Mutations in a minibinder designed against a DUF58 domain-containing protein

The starting design is a two-helix minibinder that lies against a mostly helical surface of its target, a DUF58 domain-containing protein from an unclassified Exiguobacterium. Nothing has been assayed: all structures and effects on binding are predictions.

Target sequence: MGDRLVKHSPLHDPLMIQSSKQYEQEPVKQIDWVATAKTGKLQAKVYERQNLDTFTLMLDLSGPLGNGLHARYEELIQQAAYLVSYLVKEECKVELFINRLDADNKVDHLRMSDGRKQLRLALVRLAWINESNRFVASKRFGRIIERQKHPHAELIRIDASFLKQMSVG

Starting design: MFGFFKPALDALRAILEAYEELKREVSGEDLERLEDIVNDILEDLIEEFQELSDKMEEIERRLRQ

Predicted structure:
Amino acid sequence: MGDRLVKHSPLHDPLMIQSSKQYEQEPVKQIDWVATAKTGKLQAKVYERQNLDTFTLMLDLSGPLGNGLHARYEELIQQAAYLVSYLVKEECKVELFINRLDADNKVDHLRMSDGRKQLRLALVRLAWINESNRFVASKRFGRIIERQKHPHAELIRIDASFLKQMSVG
Amino acid sequence: MFGFFKPALDALRAILEAYEELKREVSGEDLERLEDIVNDILEDLIEEFQELSDKMEEIERRLRQ
Repeated sequence: MGDRLVKHSPLHDPLMIQSSKQYEQEPVKQIDWVATAKTGKLQAKVYERQNLDTFTLMLDLSGPLGNGLHARYEELIQQAAYLVSYLVKEECKVELFINRLDADNKVDHLRMSDGRKQLRLALVRLAWINESNRFVASKRFGRIIERQKHPHAELIRIDASFLKQMSVG
Repeated sequence: MFGFFKPALDALRAILEAYEELKREVSGEDLERLEDIVNDILEDLIEEFQELSDKMEEIERRLRQ
């Protein structure tokens, strides 16, 4: 079950993972010491759940050509707010990159964490985005993130191509 | 479809703007009290974002039917 959520949009892959078969299909209580001694299968499944619990969100507000500010950038912000709210509710760890410079001329980066505090920090950053911010072009943004992102987190890109997916036409 | 989040984001921005203006006029214990009040309001808004996320999931489920 859950197959339709995966097909609906890329943002629902984390939702399907979080509604998550990991809890129900890996019954920790049923793991016995004999099975663990044989193959280490328990360690493999635990590792897979940890990978699904950690996400890097890249909010790229650039226009279709990878520069400037997308005319529909507020929709991208709304999508980021939805995803952060969902992932934090599912007890995932998240970090957020926004393609703008902060006061120190560094890319806007909310470092990896979890919980209600992380959601609050993310939403405050999203709320402060405005047209006067110093936005970073997509290629430069991507290069900077590759060196700063958490090494084992699943990457979710929230950019102009996402808006095309939501446009059924 | 994510437009349900716009009013909540607008409310959050408005509260943050009010906080930024007010904090320039207070210090010490009054600033701490202001921050406590703003934090309480922000916590209520954070719950709204999570409820909106739940509503979005419910709407998408109904549209699949």

The binder has 65 residues, so higher numbers always belong to the target, and lower-numbered target residues are identified as such. Binder Phe2, Phe5 and Leu9 cover the area around target Gln78, Ala81 and Tyr82, and the first helix continues past Leu123, Ala127 and Trp128. The second helix pairs acidic side chains with target Arg116, Arg120 and Lys89.

1. If L16F/L42D is introduced, the starting design is predicted to remain by far the better binder. Leu16 rests on target Val124 and Trp128, and Leu42 on Arg120. The mutant cannot be placed reliably, so its contacts are unknown. Crowding at position 16 or lost hydrophobic packing at 42 could be responsible.

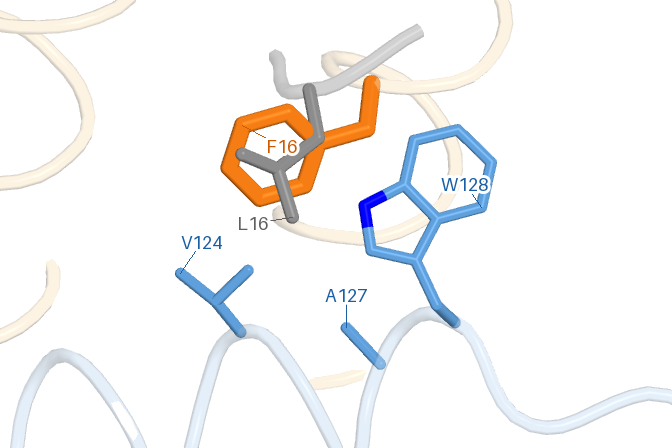
L16F with target Val124, Ala127 and Trp128, showing the old side chain in gray, the new in orange and target residues in blue. The close-ups each come from a single predicted structure, whose polar contacts are dashed; the text follows the consensus of the predictions, so the two can differ.

2. The I46V/S53V mutant is predicted to bind far better than the starting design and becomes the best design so far. Val46 keeps target Leu119 and Arg120 but gives up Arg116 and Leu123. Where Ser53 meets only Ser85, Val53 also reaches Tyr82, Tyr86 and Lys89. A branched nonpolar group plausibly fills this patch better, although neither mutation is tested alone.

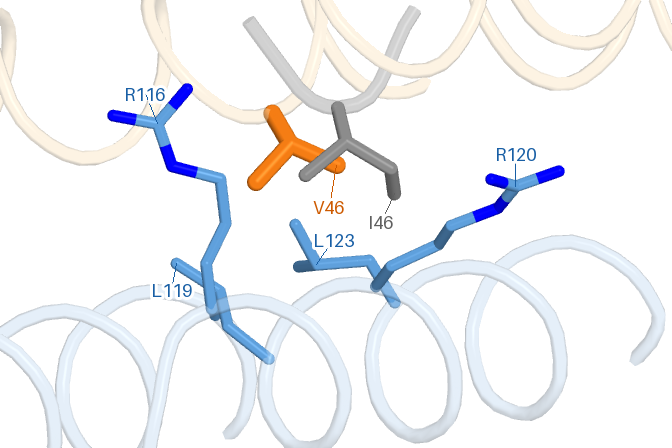
I46V with target Arg116, Leu119, Arg120 and Leu123.

3. With L9R/E60V, modelled binding appears greatly diminished. Leu9 lies against target Gln78 and Ala81, whereas Arg9 pairs with Glu74 and hydrogen-bonds to the backbone of Leu126, Ala127 and Ile129. The binder shifts, and its Arg13 loses a salt bridge to Glu74, so the new polar bonds may come at the expense of a better fit. Position 60 makes no lasting contact in either form.

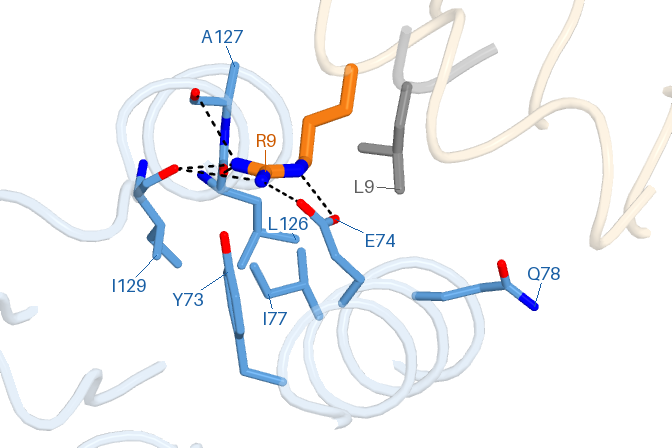
L9R with target Glu74, Ile77, Gln78, Leu126, Ala127 and Ile129.

4. If R13M/E20H is made, the best design so far is expected to stay well ahead. Met13 only grazes target Ala127, lacking arginine's hydrogen bond to that backbone and its salt bridge to Glu74. His20 loses the contact Glu20 makes with Trp128. Binder Lys6 picks up Glu74, apparently without making up the loss.

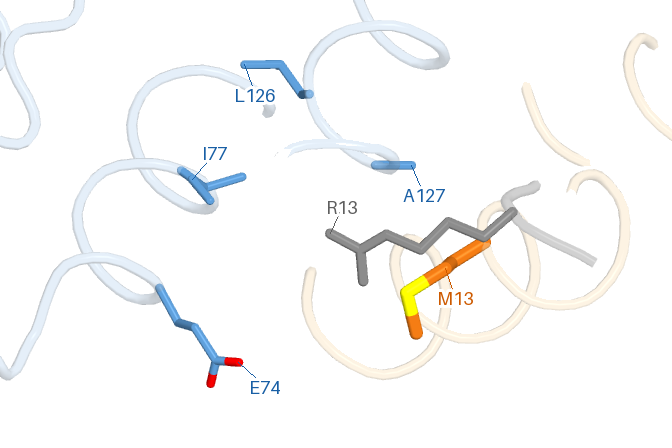
R13M with target Glu74, Ile77, Leu126 and Ala127.

5. The V46Y/F49S/E60Y mutant is predicted to bind far worse than the best design so far, and no dependable pose emerges. Val46 normally meets target Leu119 and Arg120, Phe49 meets Ala81 and Leu123, and Glu60 has no steady partner. Enlarging one nonpolar interface residue while shrinking its neighbour to serine may spoil the fit.

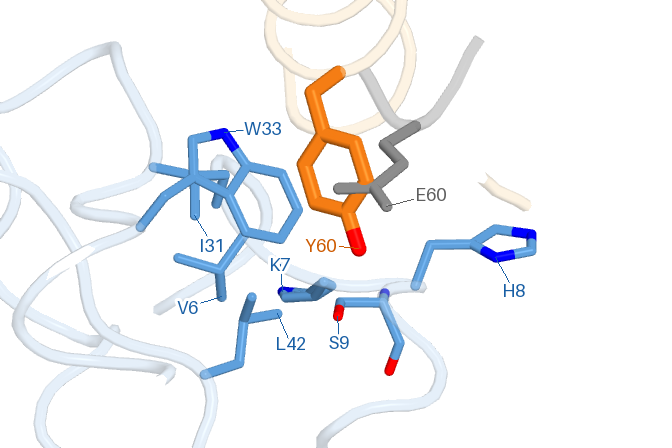
E60Y with target Val6, Lys7, His8, Ile31 and Trp33.

6. In the presence of M56L/E60F/R61Y, predicted binding appears essentially unaffected, and the mutations are not kept. Leu56 takes over methionine's contact with target Tyr82, Phe60 gains one with target Val28, and position 61 stays unengaged. The pose moves and binder Arg13 loses its Glu74 salt bridge and Ala127 packing, perhaps cancelling any gain.

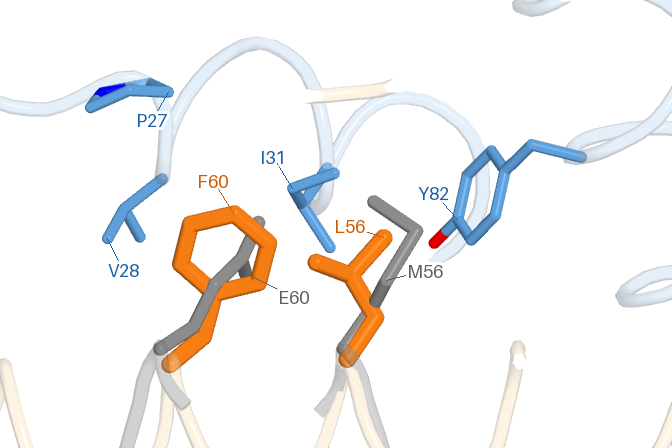
M56L/E60F with target Pro27, Val28, Ile31 and Tyr82, the old binder superimposed on the new pose.

7. If F2Y/A8L/E17R is introduced, the best design so far is predicted to be outperformed, and this mutant replaces it. Tyr2 retains target Gln78, Gln79 and Tyr82 but leaves target Ala37 and Met166. Arg17 lies on Trp128 as glutamate does, and position 8 has no steady target contact before or after. Binder Leu9 gains Ile77, but the contacts do not clearly explain the improvement.

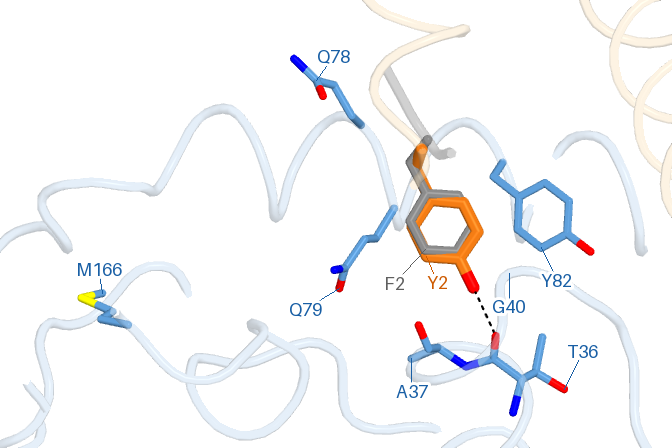
F2Y with target Ala37, Gln78, Gln79, Tyr82 and Met166.

8. The G3R/N39L/Q50L mutant is computed to be a far worse binder than the best design so far. Gly3 only brushes target Gln78, while Arg3 pairs with Glu75 but approaches the positive Arg72. Leu39 cannot make asparagine's hydrogen bond to Arg120, and Leu50 keeps the Leu119 contact. The binder shifts, and packing lost by Val46 and Phe49 may contribute.

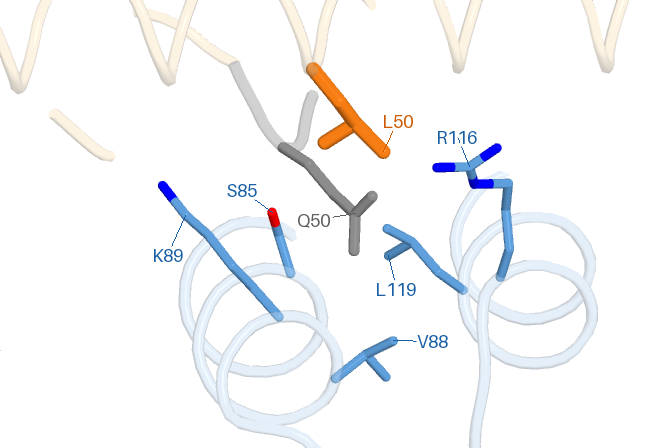
Q50L with target Ser85, Val88, Lys89, Arg116 and Leu119.

9. With G3R/S27G/E51D, predicted binding appears sharply diminished. Arg3, like glycine, scarcely reaches target Gln78, and positions 27 and 51 remain off the interface. The pose nevertheless moves, separating Leu9 from target Ala81 and Arg13 from Glu74. The effect may be indirect, through bulk at position 3, a looser loop or aspartate's lower helix propensity.

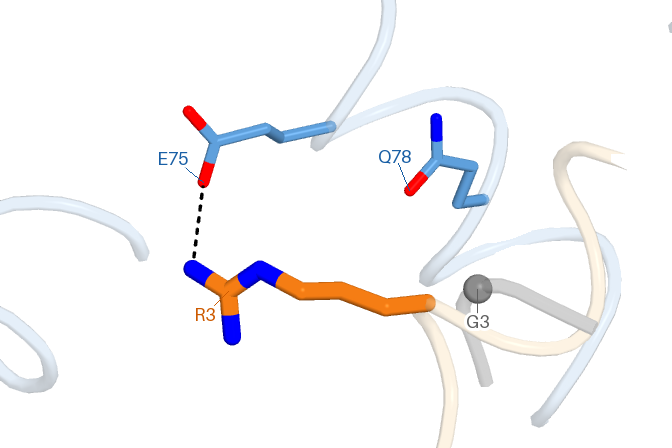
G3R with target Glu75 and Gln78.

10. If L12F/L42N/R64A is made, the best design so far is predicted to remain much the stronger binder. Phe12 keeps target Leu123 but trades Ala127 for Val124, and Asn42 retains little of leucine's packing against Arg120. Position 64 is unengaged either way. As in mutant 1, a larger first-helix residue accompanies a polar residue at 42, so their effects cannot be separated.

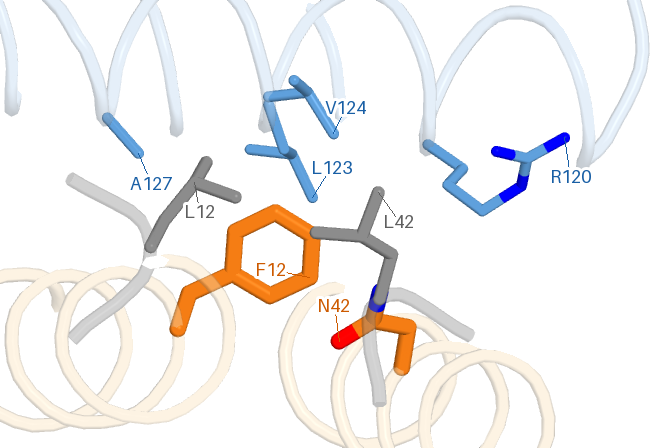
L12F/L42N with target Arg120, Leu123, Val124 and Ala127.

11. The M1L/E43H/D54Y mutant is expected to bind far worse than the best design so far. His43 gives up salt bridges to target Arg116 and Arg120, Tyr54 gives up the one to Lys89, and Leu1 loses a faint touch on target Gly40. The binder moves, and Tyr2 leaves its patch. Lost charge pairing is a likely cause.

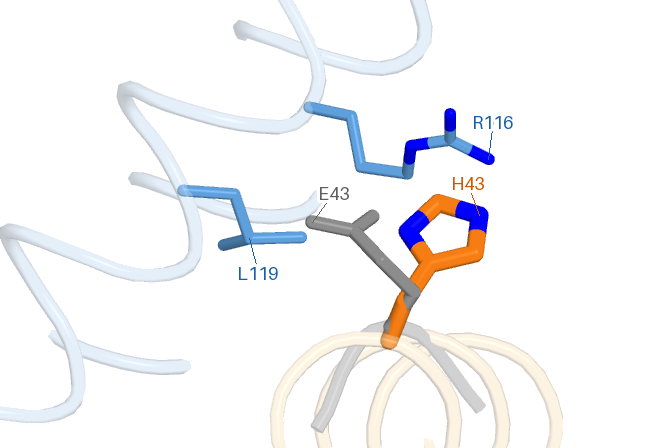
E43H with target Arg116 and Leu119, the old binder superimposed on the new pose.

12. In the presence of R17Y/E43D, modelled binding appears about the same, and the mutations are not carried forward. Tyr17 lies on target Trp128 as arginine does. The shorter Asp43 loses the Arg116 salt bridge but keeps the backbone hydrogen bond there and the bridge to Arg120, which suggests that either acid can serve.

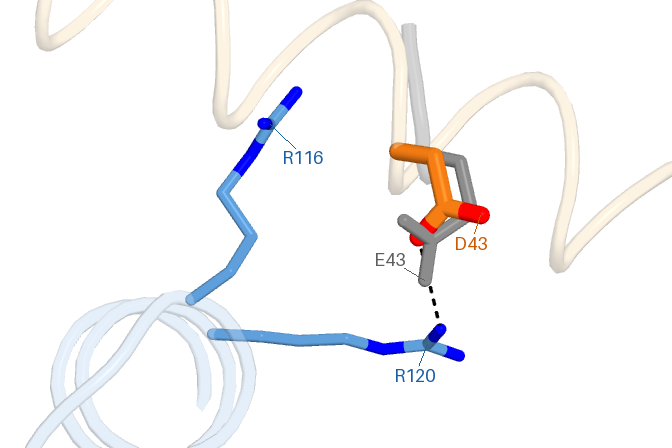
E43D with target Arg116 and Arg120.

13. If L12V/A18G is introduced, the best design so far is expected to remain the better binder. Val12 still meets target Leu123 and Ala127, and position 18 stays off the interface. Elsewhere, Leu9 loses Ala81, Arg17 loses Trp128 and Phe49 loses Leu123. Both new residues favor helices less than those they replace, which may unsettle the first helix.

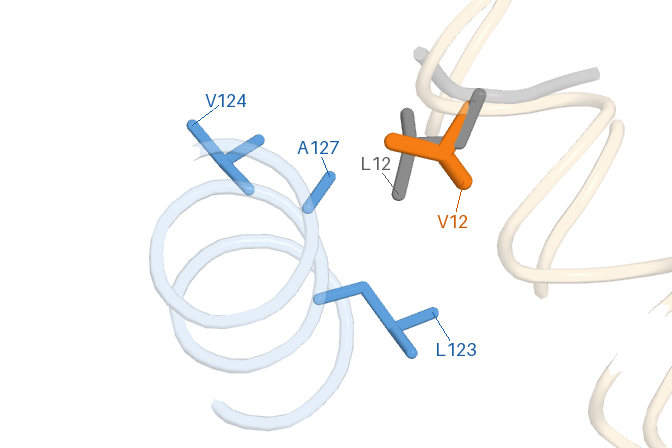
L12V with target Leu123, Val124 and Ala127.

14. The G3R/Q50L mutant is predicted to bind far worse than the best design so far. Position 3 still skims target Gln78 and position 50 still meets Leu119, but the binder shifts much as in mutant 9. The drop seen in mutant 8 therefore does not require N39L. G3R, shared by all three, is the likeliest cause, although it is never tested alone.

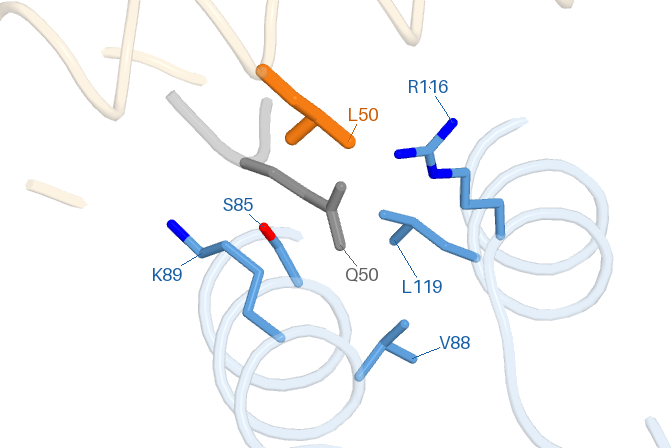
Q50L with target Ser85, Val88, Lys89, Arg116 and Leu119.

15. With Y2M/E47F/F49D, computed binding appears greatly diminished, and the binder's placement is uncertain. The mutations remove the ring beside target Tyr82, the acid paired with Arg116 and the ring against Leu123. Together with mutant 5, this suggests that position 49 needs a hydrophobic side chain, though other mutations accompany it both times.

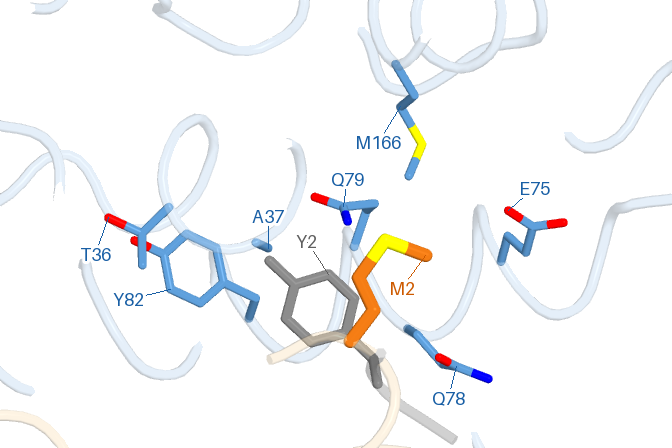
Y2M with target Gln78, Gln79, Tyr82 and Met166.

16. If Y2V/F5Y/E43R is made, the best design so far is predicted to remain the better binder. Val2 keeps target Gln78 and Gln79 but loses Tyr82, while Tyr5 adds Ser85 to phenylalanine's contacts with Ala81 and Tyr82. Arg43 replaces the glutamate's salt bridges with a positive charge near Arg120. Repulsion may contribute to the accompanying shift in pose.

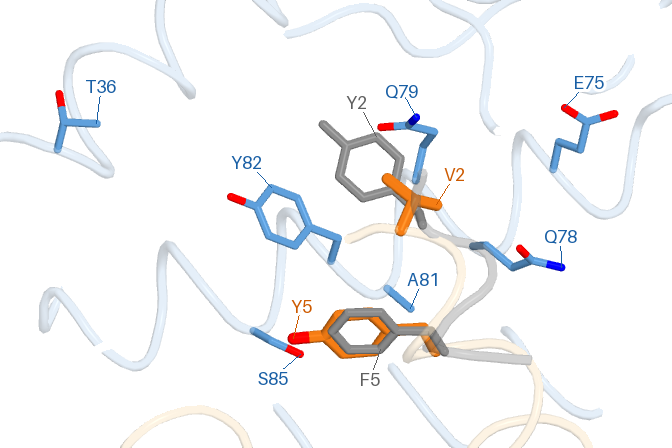
Y2V/F5Y with target Gln78, Gln79, Ala81, Tyr82 and Ser85.

17. The K6H/D54W/E60Q mutant is modelled as a worse binder than the best design so far. His6 turns a glancing contact with target Gln78 into packing and a hydrogen bond, and Gln60 just reaches target His12 and Pro14. Trp54 still lies against Lys89 but cannot form aspartate's salt bridge, a loss that may outweigh those gains.

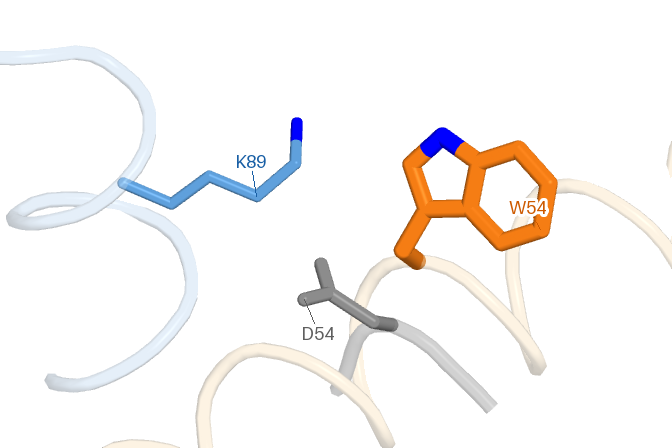
D54W with target Lys89.

The best design overall is mutant 7, which carries F2Y/A8L/E17R/I46V/S53V. It is predicted to bind far better than the starting design, and its interface is modelled with confidence.

Final design: MYGFFKPLLDALRAILRAYEELKREVSGEDLERLEDIVNDILEDLVEEFQELVDKMEEIERRLRQ

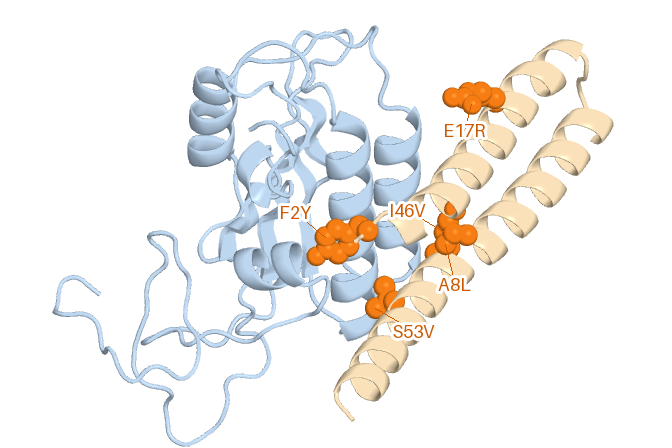
The final complex, with the target in pale blue, the binder in pale orange and side chains that differ from the start as orange spheres.

The predictions favor a hydrophobic face bordered by matched charges, although preferences at single positions are inferred from combined mutations. Aromatic residues at binder positions 2 and 5 and leucine at 9 cover the target helix from Ile77 to Tyr82. Leu12, Leu16, Leu42 and Phe49 cover the stretch from Arg120 to Trp128. Compact valines at 46 and 53 together give the largest predicted gain.

Among polar residues, the predictions favor Arg13 facing target Glu74 and the Ala127 backbone, acids at 43 and 47 beside Arg116 and Arg120, and Asp54 against Lys89. Position 17 accepts varied side chains against Trp128. They disfavor mutants that remove those acids, place arginine at 3 or 9, make 42 or 49 polar, or put poor helix formers in the first helix. Added contacts bring no predicted benefit in the mutants whose pose shifts.